Substitutions in a minibinder against Tumebacillus SseB domain protein

The target is an SseB protein N-terminal domain-containing protein from Tumebacillus.

Target sequence, possibly a single domain: MEGGCRLDESHEHVVVPLDQALLQAQQDPKLEPHFYRQLFQSNLYVLGHIESARIEEDGTVCPSDNSTIYLTHFEVGGETVLPVFSASDHLRSLFDAEPTCILLRATNIFASATPDVKIVLNPGTAVGKAFTHADIQTYLNGSD

Starting minibinder: SPLELRIYRRRGRIRLVVVREGEEYELSPDEEPEELSPEEAQRELGMSLEALVRMFGPFDEALREVLRQLRRAR

Predicted complex (target, then binder):
Amino acid sequence: MEGGCRLDESHEHVVVPLDQALLQAQQDPKLEPHFYRQLFQSNLYVLGHIESARIEEDGTVCPSDNSTIYLTHFEVGGETVLPVFSASDHLRSLFDAEPTCILLRATNIFASATPDVKIVLNPGTAVGKAFTHADIQTYLNGSD
Amino acid sequence: SPLELRIYRRRGRIRLVVVREGEEYELSPDEEPEELSPEEAQRELGMSLEALVRMFGPFDEALREVLRQLRRAR
């Protein structure tokens, strides 16, 4: 129950604490380091699949230590975009059916991004943010 | 002039290409991407074409125009 609620504010899209931290940082730049700290402590949902490759003697396929994770990237306007979501609610708002997704540590996602990849948090929502390689390097290196 | 959204899949990547009717989009033979029909894309991604355009429209002016055309048709 929100007292003093403003009509049609972006707070309607807040599902998890990271979403609120983003909105606060947008209103007050001094809170940006707090947002990034929360971001890098978070797990994010990503479209993708896991490729497992151990076959037992009886033909059973088992997960292995060398499992490979493949993340779905989108190529749009000459840029490569990797969408990530702070909550499954944000991902489900874009789908007609239950999507297959993987929950991964944000630091692993951001550290693995090549310079040409733009990571976009919660695309299509009021709590979304796009990150360039420069943004990623600035805060990932300074997360300490 | 109407715009067409084409969706390609190549090695786990989804490429969204906006093509104006009468213009050609050349694919490199080395890429060999698989074009997906709208129905195939929705089945594989679990997303409608409108959702795809809405998700990435802020990043590409051509997709923004596709979104405008989709909304006018409704």
């Amino acid at each position: 129950m929100e007292g003093g609620c403003r009509l049609d504010e972006s707070h309607e899209h807040v599902v998890v604490p990271l979403d609120q931290a983003l909105l606060q940082a947008q209103q007050d730049p001094k809170l940006e380091p707090h947002f990034y700290r929360q971001l890098f402590q978070s797990n994010l949902y990503v479209l993708g699949h896991i490729e497992s490759a151990r076959i037992e003697e009886d033909g059973t396929v088992c997960p292995s230590d060398n499992s490979t994770i493949y993340l779905t990237h989108f190529e749009v306007g000459g840029e490569t975009v990797l969408p990530v979501f702070s909550a499954s609610d944000h991902l489900r708002s874009l789908f007609d059916a239950e999507p297959t997704c993987i929950l991964l540590r944000a630091t692993n996602i951001f550290a693995s991004a090549t310079p040409d990849v733009k990571i976009v948090l919660n695309p299509g929502t009021a709590v979304g943010k796009a990150f360039t390689h420069a943004d990623i390097q600035t805060y990932l290196n300074g997360s300490d | 002039s109407p715009l067409e959204l084409r969706i390609y899949r190549r090695r786990g990547r989804i490429r969204l290409v906006v093509v104006r009717e009468g213009e050609e989009y050349e694919l490199s033979p080395d890429e060999e991407p698989e074009e997906l029909s709208p129905e195939e894309a929705q089945r594989e991604l679990g997303m409608s074409l409108e959702a795809l355009v809405r998700m990435f429209g802020p990043f590409d002016e051509a997709l923004r125009e596709v979104l405008r055309q989709l909304r006018r048709a409704r």

All structures and binding outcomes here are computed, and none has been tested by experiment.

Trial 1. R13->M, predicted call: no difference. R13, on the binder's second strand, lies against target H73 and forms a salt bridge with E75. Methionine gives up the charge but rests along H73, F74 and E75, so packing may make up for the lost bridge. The starting design remains the current lead.

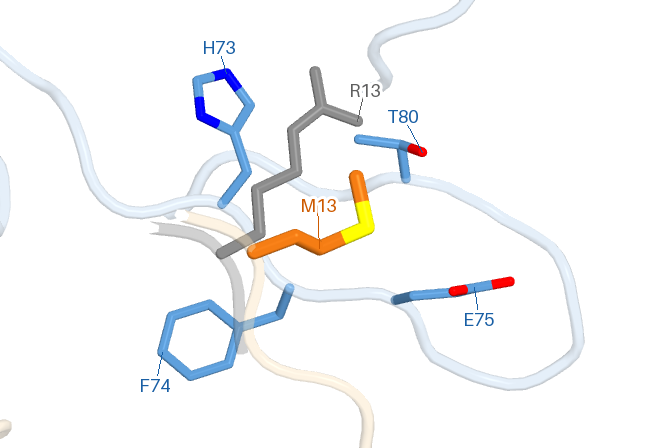
R13->M beside target H73, F74, E75 and T80, with the old side chain gray, the new one orange and target residues blue. The close-ups each come from a single predicted structure, whose polar contacts are dashed; the description keeps to bonds found in a majority of the models.

Trial 2. Introduced into the binder, L16->I gives a predicted affinity that is conserved. Either residue pairs its backbone with target E75 and sets its side chain against V76, so the shifted branch seems to matter little. Binder R13 adds some packing with E75. The substitution is not kept.

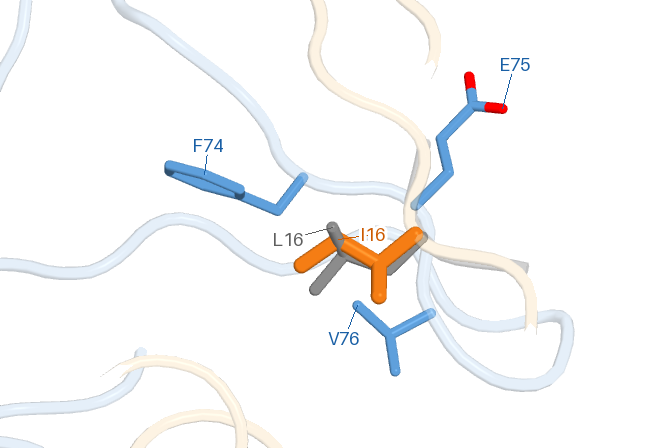
L16->I with target F74, E75 and V76.

Trial 3. Incorporating L16->I/V18->L/R64->Q is expected to reduce affinity. The variant cannot be placed reliably on the target. Since L16->I was tolerated alone, suspicion falls on the other substitutions or the combination. Neither V18 in the binder's second strand nor R64 in its third helix holds a steady target contact, so the contacts leave this loss unexplained.

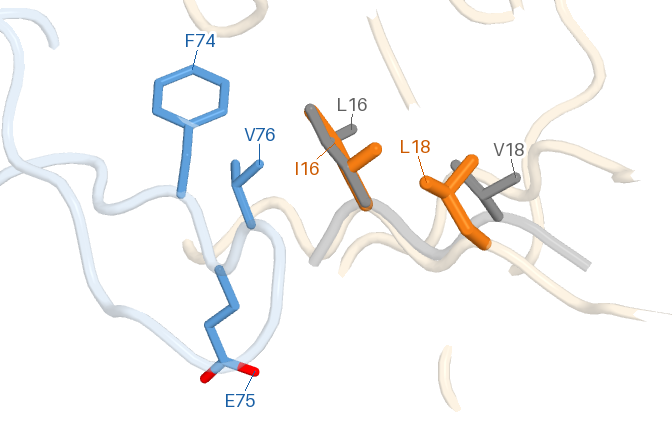
L16->I and V18->L with target F74, E75 and V76.

Trial 4. Per the model, R13->K/F59->D/L63->V probably impairs recognition of the target, and no dependable pose emerges. In the current lead, F59 in the second helix meets target V120 and L63 in the third meets V76. Aspartate brings charge to a nonpolar contact and valine shortens the other, while lysine keeps the charge of R13. The nonpolar losses are plausible causes, though neither is isolated.

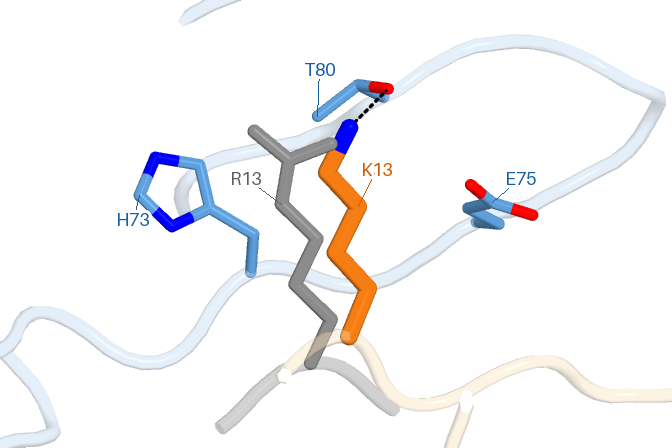
R13->K with target H73, E75 and T80.

Trial 5. The computed binding call for I14->L is a loss. Binder I14 forms backbone hydrogen bonds with target H73 and E75, pairing strand with strand, and its side chain lies on F74. With leucine, the binding mode becomes uncertain. The two are equal in size, so isoleucine's shape or stronger strand preference probably matters here.

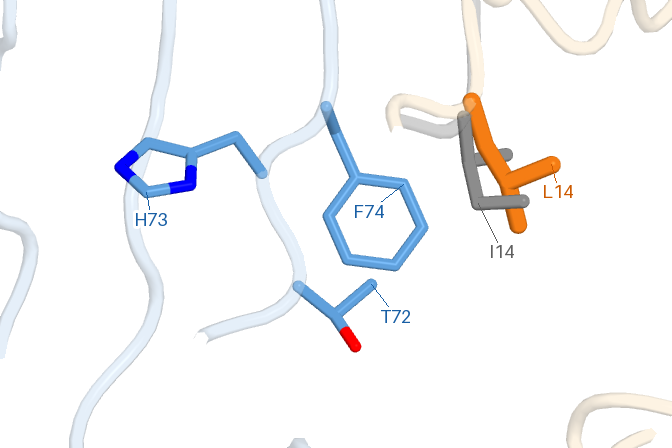
I14->L with target T72, H73 and F74.

Trial 6. E26->Q/Q42->Y is predicted to make the binder bind better. Loop position 26 stays clear of the target. In the first helix, Q42 grazes target D96, and tyrosine brushes both D96 and A97. Binder R13 gains packing with E75 and L45 with F74, while A51 loosens from L94. The gain may come from this resettling, but cannot be assigned to either substitution. Both enter the current lead.

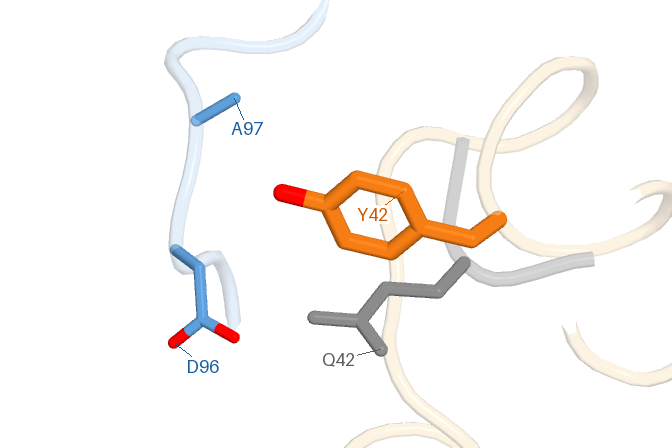
Q42->Y with target D96 and A97.

Trial 7. A51->P/M55->Q/L70->V, predicted call: much worse. The model finds no convincing placement. M55, in the binder's second helix, nestles among target P83, L94 and P123, a nonpolar site ill suited to glutamine's amide. A51 only skims L94, but proline there could distort the same helix. L70 has no lasting target contact. The current lead stands.

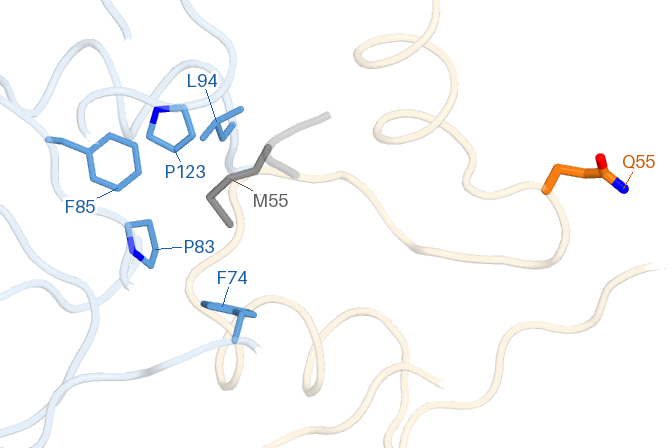
M55->Q, laid onto the earlier design's pose, with target F74, P83, F85, L94 and P123.

Trial 8. Introduced into the binder, R10->H gives a modelled affinity that is improved. On the first strand, the arginine's salt bridge to target E75 becomes a histidine hydrogen bond. Binder R13 and R15 already flank that glutamate, so a shorter, mostly neutral partner may ease crowding of positive charge. H10 is carried forward.

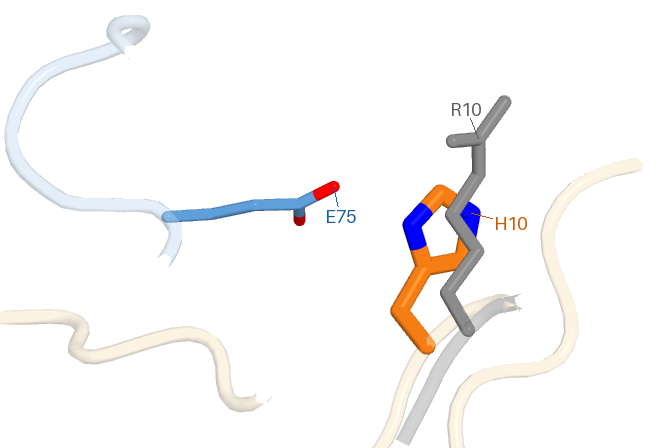
R10->H with target E75.

Trial 9. Incorporating M55->S/F59->Y/D60->E is expected to reduce affinity sharply, and the pose is left unresolved. In the current lead, M55 contacts target L94 and P123, F59 contacts V81 and V120, and D60, in the following loop, rests against V76. Serine removes most of a nonpolar side chain, tyrosine adds a hydroxyl near the valines, and glutamate lengthens the acid. Any of these could contribute.

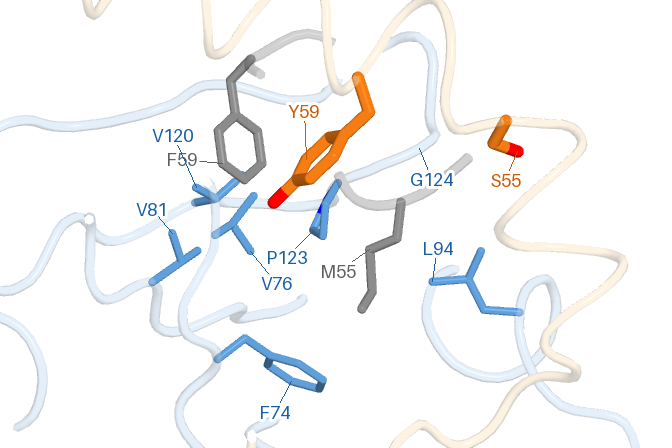
F59->Y and M55->S, laid onto the earlier design's pose, with target F74, V76, V81, L94, V120, P123 and G124.

Trial 10. Per the model, L45->I/M55->S probably impairs recognition of the target severely. No arrangement is well supported. Binder L45 only brushes target F74, though isoleucine is less suited to its helix. Serine again cannot span methionine's reach to L94 and P123. Each variant with a polar residue at 55 has fared badly, which implicates that position, although it has never been changed alone.

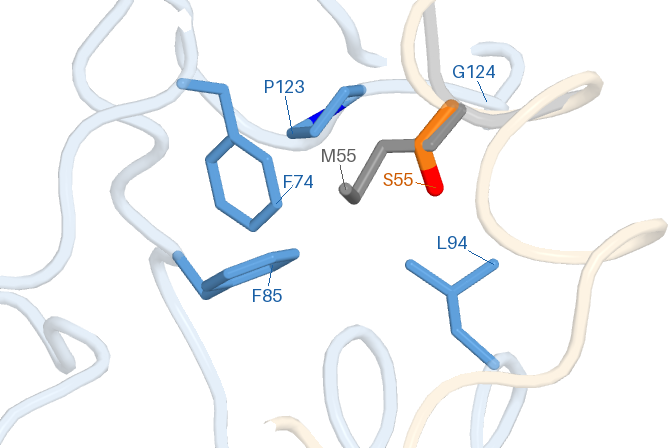
M55->S with target F74, F85, L94, P123 and G124.

Trial 11. The computed binding call for V18->P/P58->D/F59->L is a gain. Binder positions 18 and 58 have no steady target contact before or after. Leucine at 59 keeps target V120 but lets go of V81, and binder R54 gains a hydrogen bond to the backbone of target S93. An aromatic ring at 59 thus appears unnecessary, and removing proline from the second helix may help it settle. All three join the current lead, with the credit undivided.

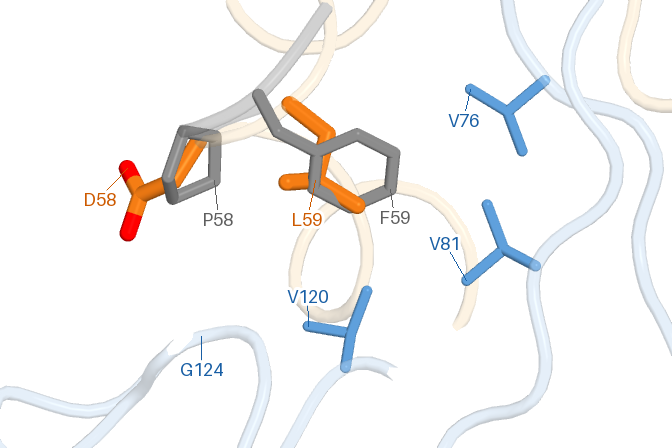
F59->L and P58->D with target V76, V81, V120 and G124.

Trial 12. L27->P/S28->D/S48->P is predicted to make the binder bind better. All three lie in binder loops and had no steady contact with the target. P48 now leans on target D96, and binder L45 firms up against F74, while P27 and D28 stay off the interface. Prolines restrict backbone motion, which may help hold the binding surface in shape. This becomes the current lead.

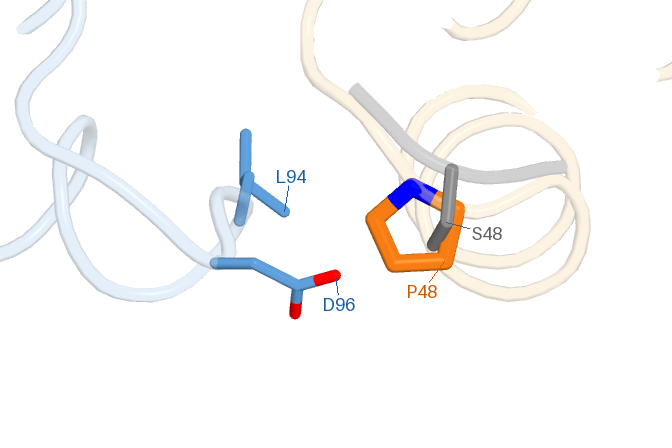
S48->P with target L94 and D96.

Trial 13. P48->S, predicted call: no difference. Restoring serine removes this loop's position 48 contact with target D96 at no evident cost. The previous gain therefore probably owes more to L27->P/S28->D, by an indirect route that the contacts do not reveal. The current lead keeps P48.

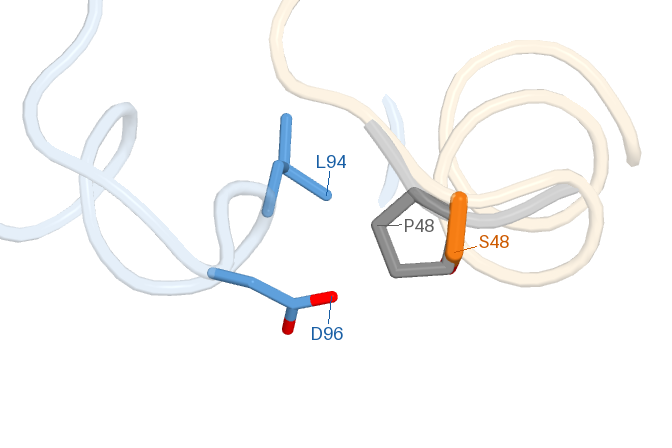
P48->S with target L94 and D96.

Trial 14. Introduced into the binder, I14->H/Y42->R/L45->G gives a predicted affinity that is badly compromised, with no trustworthy pose. In the current lead, I14 and L45 both press against target F74, and Y42 hydrogen bonds to D96. Histidine makes one partner of F74 polar, and glycine removes the other while probably weakening the first helix. Arginine could in principle pair with D96, but its effect cannot be separated.

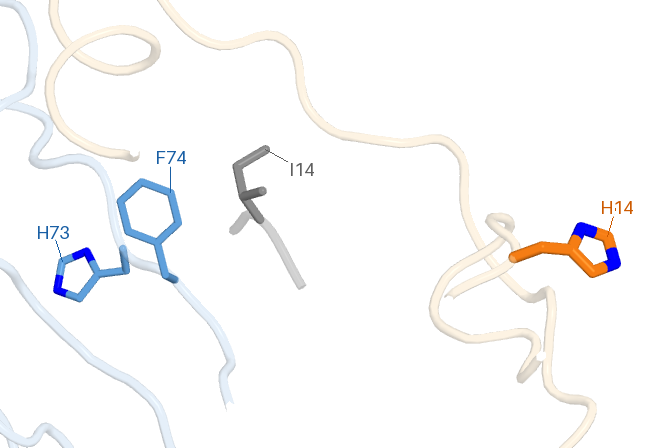
I14->H, laid onto the earlier design's pose, with target H73 and F74.

Trial 15. Incorporating R54->S/F56->I/L59->W is expected to reduce affinity greatly. The binder still docks, with its second helix making thinner contact. R54 skims target S93, L94 and G124, whereas serine reaches only G124. I56 keeps F74 and V76, and W59 keeps V120, but both lose V81. Binder L63 gains V76, while H10 loses its hydrogen bond to E75 and R13 its packing with T80. A smaller residue at 56 and a bulkier one at 59 may together seat the helix poorly.

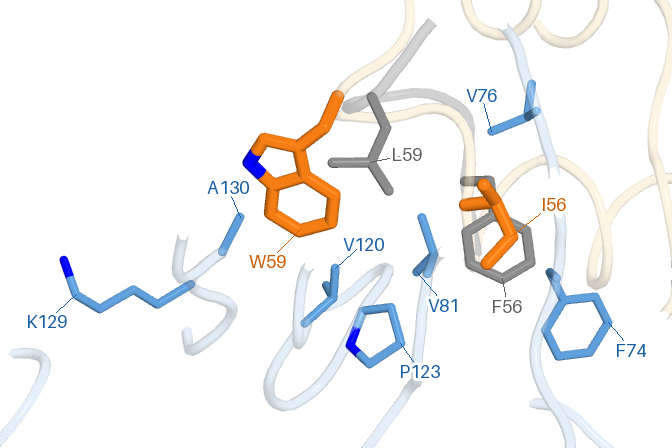
L59->W and F56->I with target F74, V76, V81, V120, P123, K129 and A130.

Trial 16. Per the model, I14->V/P48->A/L52->Y probably does major harm to recognition of the target, and the placement is unreliable. Losing proline at 48 was tolerated before, which points toward binder I14 and L52, both partners of target F74. Valine keeps isoleucine's branching but is shorter, and tyrosine at 52 may be too large and polar for the space beside that ring.

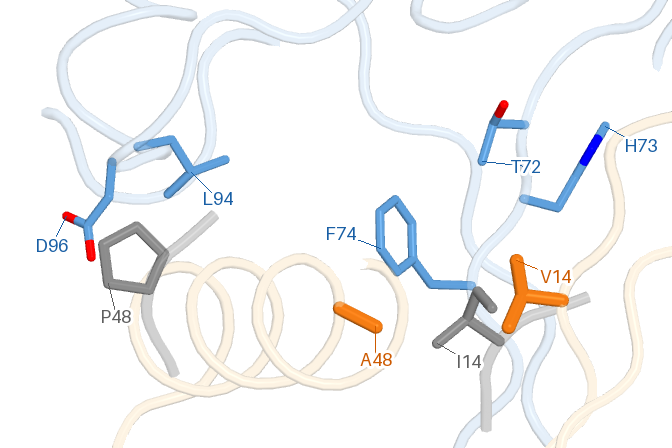
I14->V and P48->A with target T72, H73, F74, L94 and D96.

Trial 17. The computed binding call for G46->F/P48->H/F56->W is a large loss. The model settles on no clear complex. Binder F56 sits across target F74, V76 and V81, where tryptophan may not fit. G46 passes lightly by F95 and D96 in a loop that may need glycine's backbone freedom, and histidine replaces the proline beside D96. All three add bulk, and none can be blamed alone.

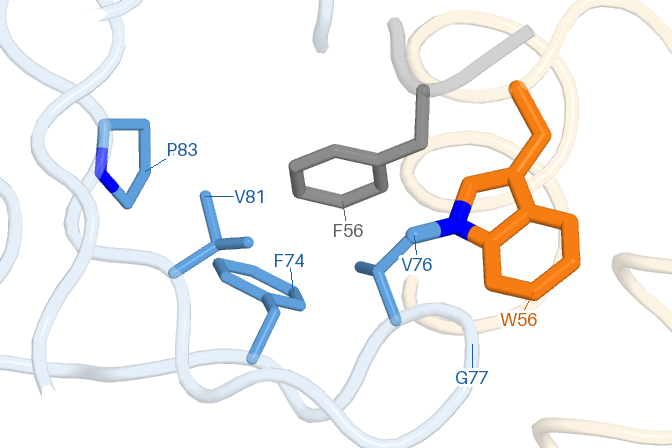
F56->W with target F74, V76, G77, V81 and P83.

The best design is that of trial 12, which carries R10->H/V18->P/E26->Q/L27->P/S28->D/Q42->Y/S48->P/P58->D/F59->L. It is predicted to bind far better than the start, with a confidently modelled interface.

Final sequence: SPLELRIYRHRGRIRLVPVREGEEYQPDPDEEPEELSPEEAYRELGMPLEALVRMFGDLDEALREVLRQLRRAR

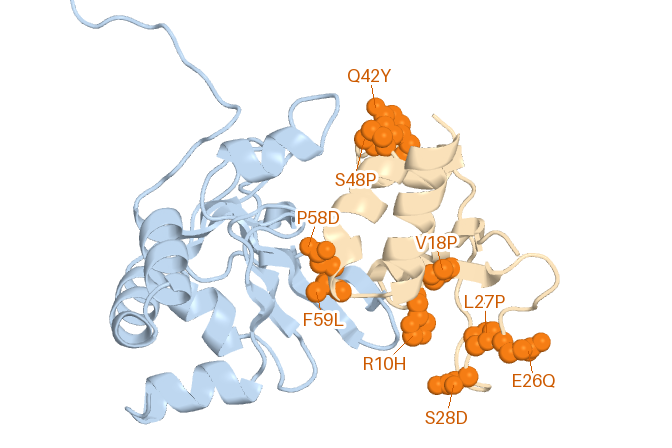
The final complex, with the target pale blue, the binder pale orange and side chains that differ from the start as orange spheres.

Against this target, the predictions favor a binder strand whose backbone pairs with target H73 and E75 through positions 14 and 16. Isoleucine is preferred at 14, where even leucine is a setback, while 16 accepts either. Target E75 is served by a histidine hydrogen bond from 10 and a salt bridge from R15. Position 13 needs no charge, as methionine does about as well as arginine.

They also favor closely fitted nonpolar side chains beside that strand. Binder I14, L45, L52, M55 and F56 surround target F74, with M55 extending to L94 and P123, F56 to V76 and V81, and L59 to V81 and V120 in the final model. At target D96, binder Y42 supplies a hydrogen bond, while the P48 contact is dispensable. Loop changes away from the interface can also help. The things to avoid, judging mostly from combined substitutions, are polar residues at 55 or 59, resizing 14, 52 or 56, tryptophan at 59, and disrupting the backbone with glycine at 45, a bulky residue at 46 or proline at 51.